# Designing a minibinder against a helix-turn-helix domain-containing protein

Our target is a helix-turn-helix domain-containing protein from Hyphomicrobiales, and the binder is an 80-residue minibinder.

Target sequence: MLRGISKHQSYDIAETARILRVARGTVARWLKGGLPAIRDRKPYLIQGADLIAFHSERKAPAQKCRLAQCYCFRCHVPRSPALGMADLVIAGGPTGNLQALCEVCTTPMHKRVSLKHLDALRADLDVTIKQAPARITE

Starting binder sequence: GEEEEEEEMIEEMISLFSNIFYDAGVDIDRIVDLAEEAVGKKKKSVEKIFSDEIEILSEELEEEYLEEFEDILEEFLENQ

Every structure here, and every verdict of stronger, weaker or unchanged binding, comes from computation, not from the bench.

## p.Ile28Pro/p.Asp71Glu

Binding-wise, the p.Ile28Pro/p.Asp71Glu variant is predicted to be greatly improved over the starting design. Binder Ile28, in helix 2, packs against target Tyr71; Pro28 only grazes it. Asp71, in helix 4, lightly touches target Arg112, and Glu71 has no lasting contact. So the edited residues don't explain the gain. The pose moves, though: binder Glu12 now hydrogen-bonds to target Asn97 and packs on His110, and Ser15 bonds to the backbone of His110. Two salt bridges go, Asp29 to Arg58 and Asp33 to Arg29. Proline's stiffness may favor the new pose, but the pair is untested separately. Both replacements carry forward.

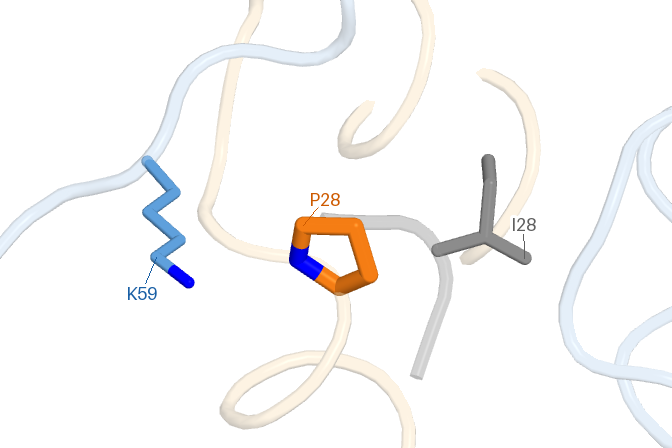
Close-up of p.Ile28Pro with target Lys59 drawn, the old binder laid onto the new pose; old side chain gray, new one orange, target residues blue. In every panel, a dashed line is a polar contact in that particular model; the discussion ignores those that don't recur across predictions.

## p.Glu53Arg/p.Glu75Thr

Variant p.Glu53Arg/p.Glu75Thr behaves, in the predictions, as a badly compromised binder. In the incumbent, Glu53 of helix 3 forms a salt bridge with target Arg29, and Glu75 of helix 4 forms one with target Arg112. Neither new residue keeps a steady contact. The pose shifts and Asp52 loses its contacts with target Val22, Ala23 and Thr26, while Asp29 picks up a salt bridge with Arg58. A likely reason is charge: two acids facing arginines are gone, and Arg53 would repel Arg29. We can't say which loss matters more. The incumbent stays.

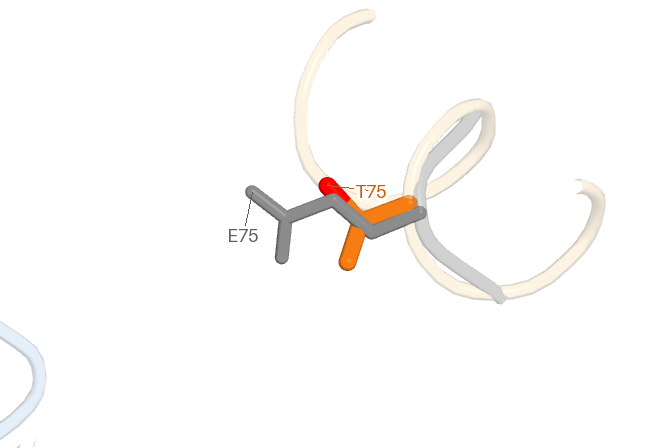
Close-up of p.Glu75Thr, the old binder laid onto the new pose, with no target residue close enough to be drawn.

## p.Glu53Lys/p.Ile56Arg

p.Glu53Lys/p.Ile56Arg: a much worse binder, by prediction. Glu53 again gives up its salt bridge with target Arg29. Three residues along helix 3, Ile56 sits among target Leu2, Leu20, Val22, Trp30 and His55, a mostly greasy neighborhood, and Arg56 holds none of it. Asp52 loses its contacts as well. Presumably a charged side chain is a poor substitute for Ile56 in this pose, though Lys53 may share the blame. The incumbent is unchanged.

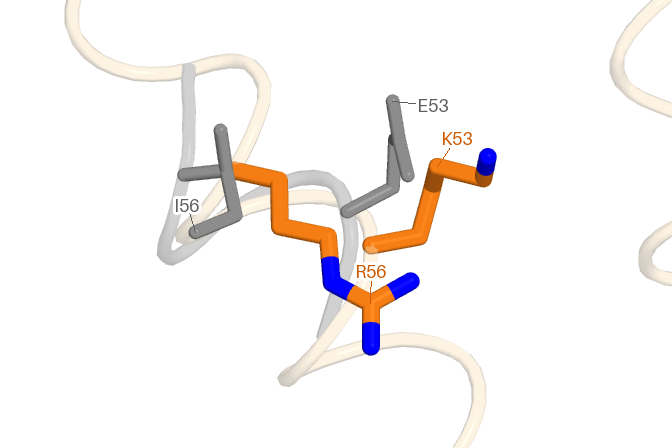
Close-up of p.Ile56Arg and p.Glu53Lys, the old binder laid onto the new pose, with no target residue close enough to be drawn.

## p.Glu12Leu/p.Tyr22Asp/p.Glu59Lys

If we introduce p.Glu12Leu/p.Tyr22Asp/p.Glu59Lys, what we will see is much looser predicted binding. Before the change, Tyr22 of helix 1 lies against target Pro61, Lys64, Cys65, Tyr71 and Pro78. Glu12, also in helix 1, bonds to Asn97 and packs on His110, while Glu59 in helix 3 has only a faint touch on Arg3. The model can't place the variant reliably, so there are no new contacts to read. Losing the broad aromatic ring of Tyr22 is a plausible cause, but three replacements arrive together. None is kept.

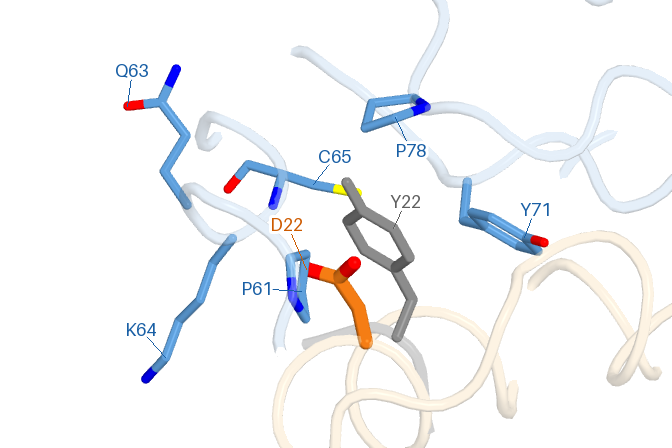
Close-up of p.Tyr22Asp laid onto the earlier design's pose, with target Pro61, Gln63, Lys64, Cys65, Tyr71 and Pro78 drawn.

## p.Glu36Asp

The effect of p.Glu36Asp on binding, judged against the incumbent, is a predicted improvement. It is a small edit in helix 2, one acid for a shorter one, and neither residue has a steady target contact. What changes is the pose: Asp52 of helix 3 lets go of target Val22, Ala23 and Thr26. Fewer contacts there, yet a better prediction, so the contacts don't account for it. Asp36 joins the incumbent.

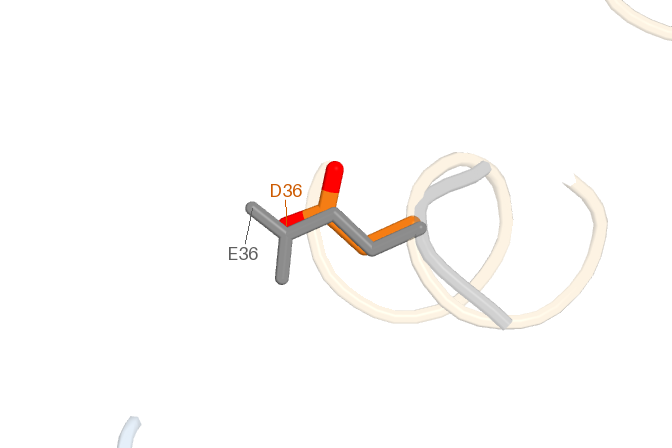
Close-up of p.Glu36Asp, the old binder laid onto the new pose, with no target residue close enough to be drawn.

## p.Met9Glu/p.Leu16His/p.Tyr65Glu

The p.Met9Glu/p.Leu16His/p.Tyr65Glu variant's affinity for the target is predicted to decrease sharply. Met9, early in helix 1, just brushes target Arg135, and Glu9 doesn't. Leu16, mid-helix, packs on His110 and Lys111; His16 keeps both and adds Asn97, with a hydrogen bond. Tyr65 of helix 4 loses its hydrogen bond to Lys64 on becoming Glu. So His16 gains contacts in a losing design. The lost Tyr65 bond may contribute, but the trio can't be untangled. The incumbent stands.

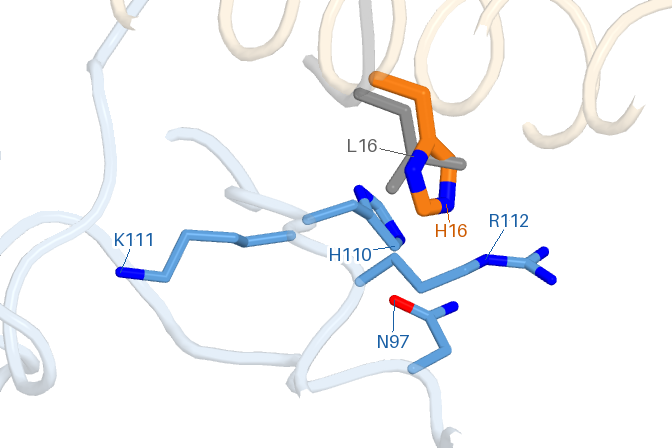
Close-up of p.Leu16His, with target Asn97, His110, Lys111 and Arg112 drawn.

## p.Met9His/p.Arg30Leu/p.Glu75Phe

Binding-wise, the p.Met9His/p.Arg30Leu/p.Glu75Phe variant is predicted to be impaired. His9 loses Met9's faint touch on target Arg135. Position 30, in helix 2, has no steady contact with either side chain. Glu75 is the one with something to lose, its salt bridge with target Arg112, and Phe75 makes no steady contact instead. Asp23 and Tyr65 also drop their hydrogen bonds, to the backbone of Cys65 and to Lys64. The missing charge at 75 is a reasonable suspect, not a proven one. Nothing is carried forward.

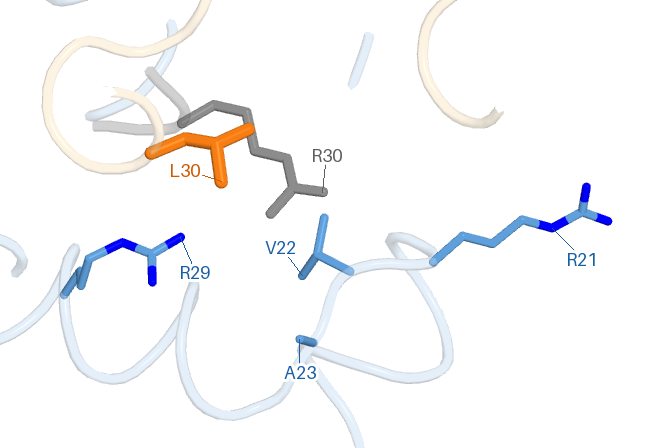
Close-up of p.Arg30Leu, with target Arg21, Val22, Ala23 and Arg29 drawn.

## p.Leu16Pro/p.Arg30Val/p.Glu68Gln

Variant p.Leu16Pro/p.Arg30Val/p.Glu68Gln behaves as a badly compromised binder in the predictions. Leu16's packing on target His110 and Lys111 shrinks to a light touch on His110. Val30 just reaches Arg29, and in helix 4, Gln68 merely brushes Arg112, where Glu68 packs. The pose shifts; Ile31 comes off Tyr71 and Val32 off His76, although Ser15 and Pro28 gain contacts. Proline in the middle of a helix tends to disrupt it, which probably hurts here, but two other edits travel with it. The incumbent holds.

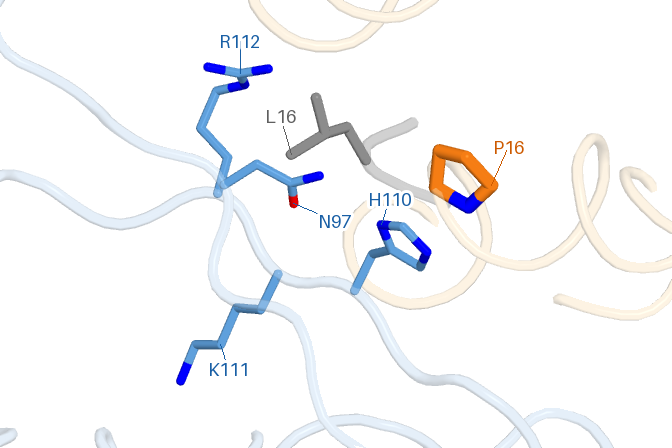
Close-up of p.Leu16Pro, with target Asn97, His110, Lys111 and Arg112 drawn.

## p.Glu12Met/p.Val39Leu/p.Leu77Lys

p.Glu12Met/p.Val39Leu/p.Leu77Lys: a better binder, by prediction. Met12 packs on target His110, as Glu12 does. In the loop after helix 2, Val39 scarcely reaches target Phe73 and Arg74, while the longer Leu39 packs on both, as Ala35 comes away from Phe73. Position 77, in helix 4, has no steady contact either way. The extra greasy surface at 39 may help, though the three aren't separated. All three enter the incumbent.

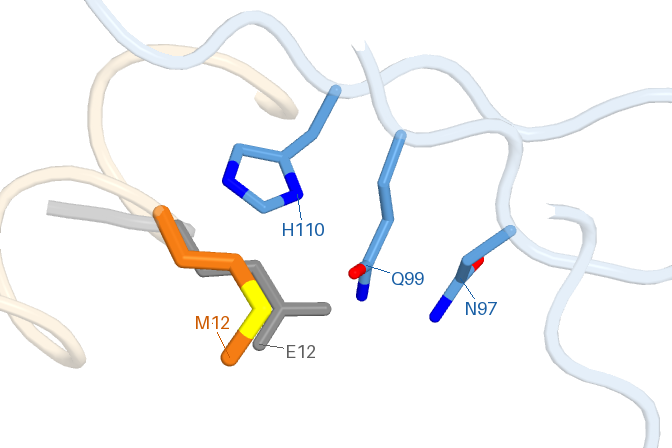
Close-up of p.Glu12Met, with target Asn97, Gln99 and His110 drawn.

## p.Tyr22Gly/p.Glu78Tyr

If we introduce p.Tyr22Gly/p.Glu78Tyr, what we will see is much looser predicted binding. Tyr22 hydrogen-bonds to the backbone of target Gln63 and packs on Lys64, Cys65, Tyr71 and Pro78. Gly22 has no side chain to do this and only skims Gln63 and Lys64. Position 78, near the end of helix 4, has no steady contact before or after. The lost ring is the likelier cause, though not isolated. The incumbent remains.

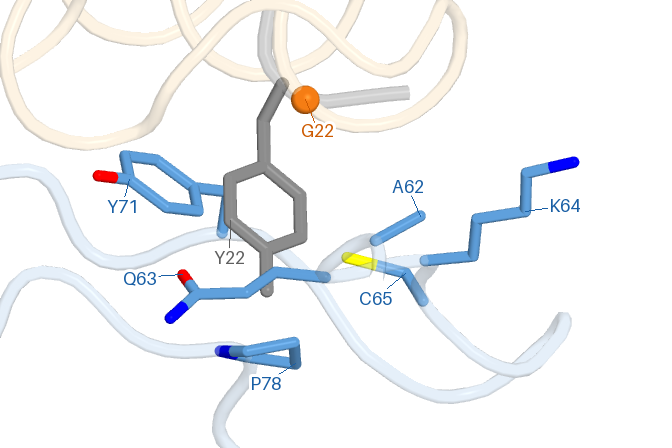
Close-up of p.Tyr22Gly, with target Ala62, Gln63, Lys64, Cys65, Tyr71 and Pro78 drawn.

## p.Ile56Glu

The effect of p.Ile56Glu on binding, judged against the incumbent, is predicted to be neutral. Remember Ile56 in its greasy neighborhood? In the present pose it has no steady target contact, and neither does Glu56. With nothing to lose there, a flat result makes sense. The incumbent keeps Ile56.

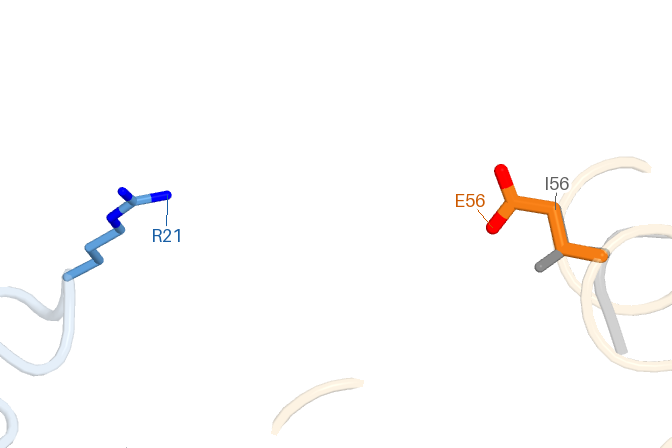
Close-up of p.Ile56Glu, with target Arg21 drawn.

## p.Glu78Asp

The p.Glu78Asp variant's affinity for the target is predicted to be maintained. Glu78 has no steady contact, and Asp78 manages a faint touch on target Arg135. The acid stays an acid, at what looks like the interface's edge. Glu78 stays.

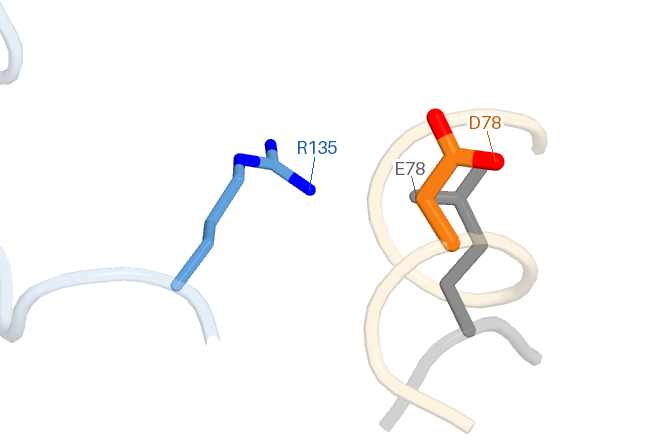
Close-up of p.Glu78Asp, with target Arg135 drawn.

## p.Asp23Asn

Binding-wise, the p.Asp23Asn variant is predicted to be essentially unchanged. Asp23, late in helix 1, packs on target Lys64 and hydrogen-bonds to the backbone of Cys65; Asn23 barely meets Cys65. Tyr22 and Tyr65 also lose contacts with Lys64, while Asn19 gains a hydrogen bond to the backbone of His110. That gain may offset the losses. Either way, the negative charge at 23 seems dispensable. Asp23 is retained.

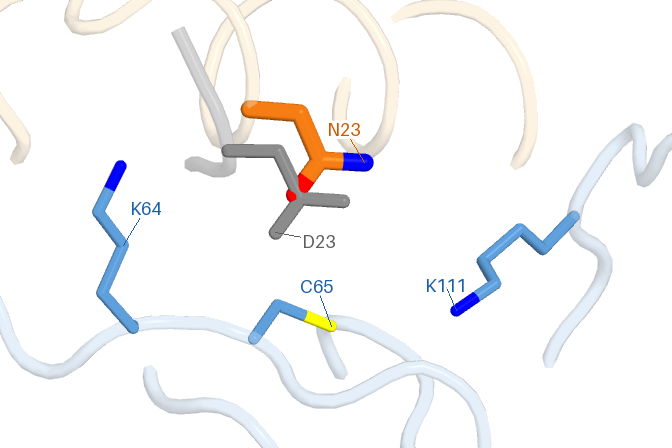
Close-up of p.Asp23Asn, with target Lys64, Cys65 and Lys111 drawn.

## p.Asp29Tyr/p.Tyr65Glu/p.Glu75Val

Variant p.Asp29Tyr/p.Tyr65Glu/p.Glu75Val behaves as a badly compromised binder in the predictions. Asp29, in helix 2, packs on target Thr26, hydrogen-bonds to Trp30 and forms a salt bridge with Arg58. Tyr29 only packs on Arg58. Glu65 loses the bond to Lys64, Val75 the salt bridge with Arg112, and in the shifted pose Asp33 lets go of Thr26 and Arg29. Lost acids facing arginines are the probable theme, with no way to divide the blame. The incumbent is kept.

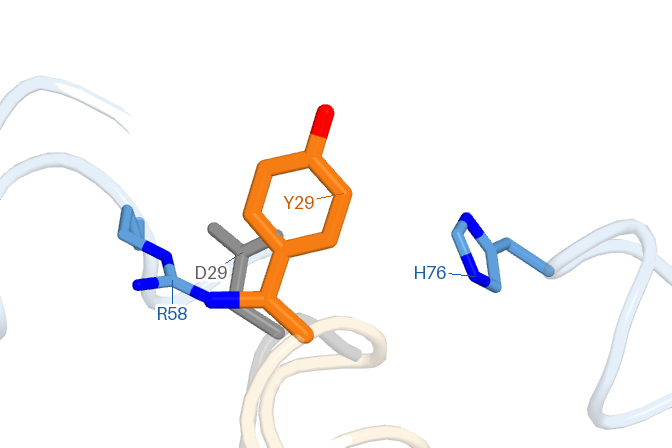
Close-up of p.Asp29Tyr, the old binder laid onto the new pose, with target Arg58 and His76 drawn.

## p.Asn19Tyr/p.Asp29Trp

p.Asn19Tyr/p.Asp29Trp: a worse binder, by prediction. Asn19, in helix 1, hydrogen-bonds to the backbone of target Tyr71 and packs on Tyr71 and Lys111. Tyr19 keeps the packing and adds Cys65, but loses the bond. Trp29, like Tyr29, packs on Arg58 without the salt bridge. Asp33 partly compensates with its own salt bridge to Arg58. Added aromatic bulk apparently doesn't repay the lost polar contacts, whichever position matters more. Neither edit is kept.

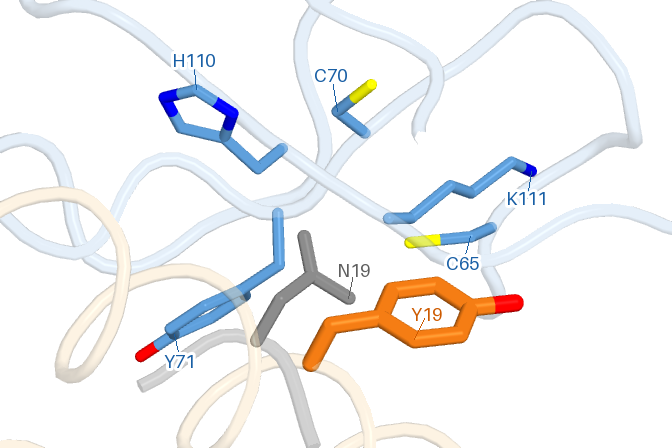
Close-up of p.Asn19Tyr, with target Cys65, Cys70, Tyr71, His110 and Lys111 drawn.

## p.Glu78Ala

If we introduce p.Glu78Ala, what we will see is steady predicted binding. Neither Glu78 nor Ala78 has a lasting target contact, so removing the charge probably costs nothing. The incumbent goes on as it is.

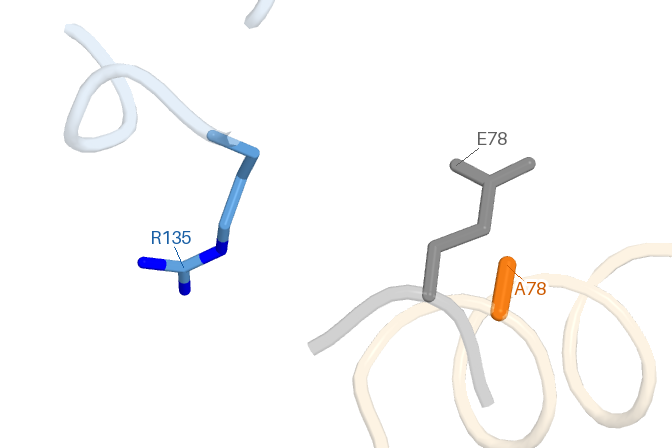
Close-up of p.Glu78Ala, with target Arg135 drawn.

## p.Leu39Arg/p.Ile72Val

The effect of p.Leu39Arg/p.Ile72Val on binding, judged against the incumbent, is a predicted reduction. Leu39 packs on target Phe73 and Arg74; Arg39 instead brings a positive charge close to Arg74. In helix 4, Ile72 packs on Arg112, and the smaller Val72 barely reaches it. Charge repulsion at 39 is a sensible explanation, but Val72 could contribute. Leu39 and Ile72 stay.

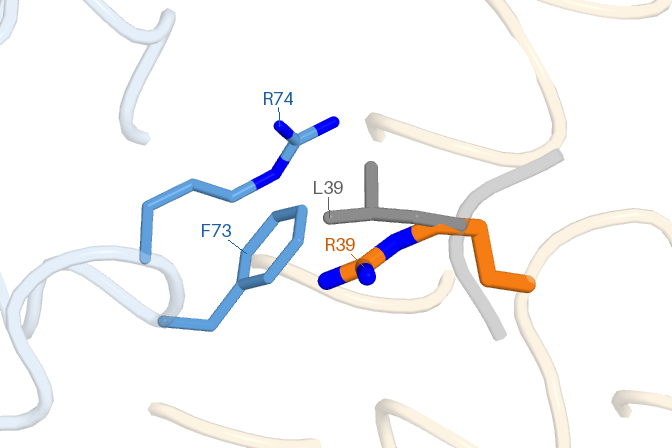
Close-up of p.Leu39Arg, with target Phe73 and Arg74 drawn.

## p.Ile14Tyr

The p.Ile14Tyr variant's affinity for the target is predicted to decrease sharply. Ile14, in helix 1, packs on target Phe73. We might expect Tyr14 to enjoy an aromatic partner, yet it hardly touches Phe73. Its neighbors suffer too: Glu11 loses Phe73 and its salt bridge with Arg74, and Leu39 comes off Phe73. Tyrosine's size is probably the trouble, and here there is no second edit to blame. Ile14 stays.

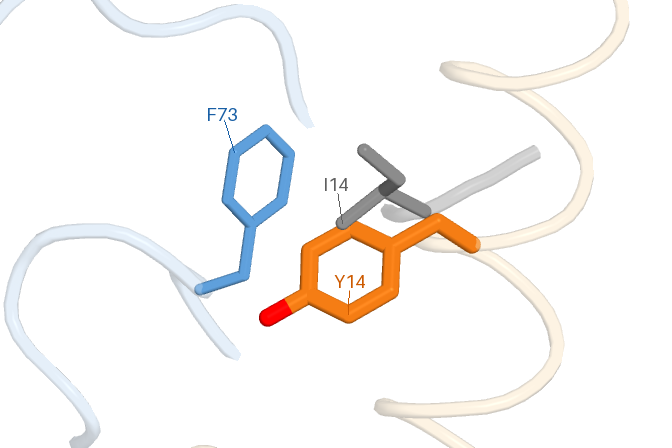
Close-up of p.Ile14Tyr, with target Phe73 drawn.

## The best design

The best design is therefore the incumbent carrying p.Ile28Pro, p.Asp71Glu, p.Glu36Asp, p.Glu12Met, p.Val39Leu and p.Leu77Lys. It is predicted to bind far better than the starting design.

Final binder sequence: GEEEEEEEMIEMMISLFSNIFYDAGVDPDRIVDLADEALGKKKKSVEKIFSDEIEILSEELEEEYLEEFEEILEEFKENQ

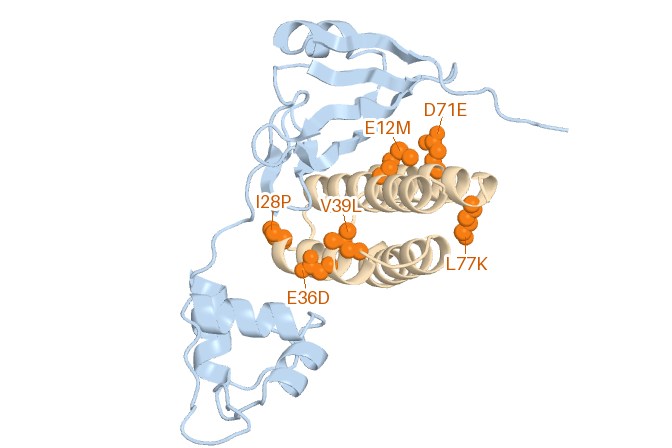
The whole final complex, target pale blue and binder pale orange, with the side chains that differ from the start as orange spheres.

## What this target wants from a binder

The predictions favor a helix 1 that lays greasy side chains along the target's strands. Ile14 on Phe73 has the clearest support, since tyrosine fails there alone. Leu16 on His110 and Lys111 looks worth keeping, though both of its replacements came in company. Tyr22 appears to want its large ring: aspartate and glycine both sit in heavily losing designs, again with partners. Leu39 suits Phe73 and Arg74 better than arginine seems to.

Around that core, the target offers arginines, and acids answer them. Glu75 faces Arg112, and every design that replaces it loses the salt bridge and is predicted to bind worse, always alongside other edits. Asp29, facing Arg58, follows the same pattern. Asn19 and Tyr65 supply polar contacts that are probably useful, but not proven so.

Other places are forgiving. Position 78 tolerates aspartate or alanine, position 23 accepts asparagine, and position 56 takes glutamate in the later pose. What to avoid, then, is positive charge beside the target's arginines, bulk against Phe73 at position 14, and, more tentatively, proline in the middle of helix 1. And keep some humility: Pro28 and Asp36 arrive with predicted gains that their own contacts don't explain.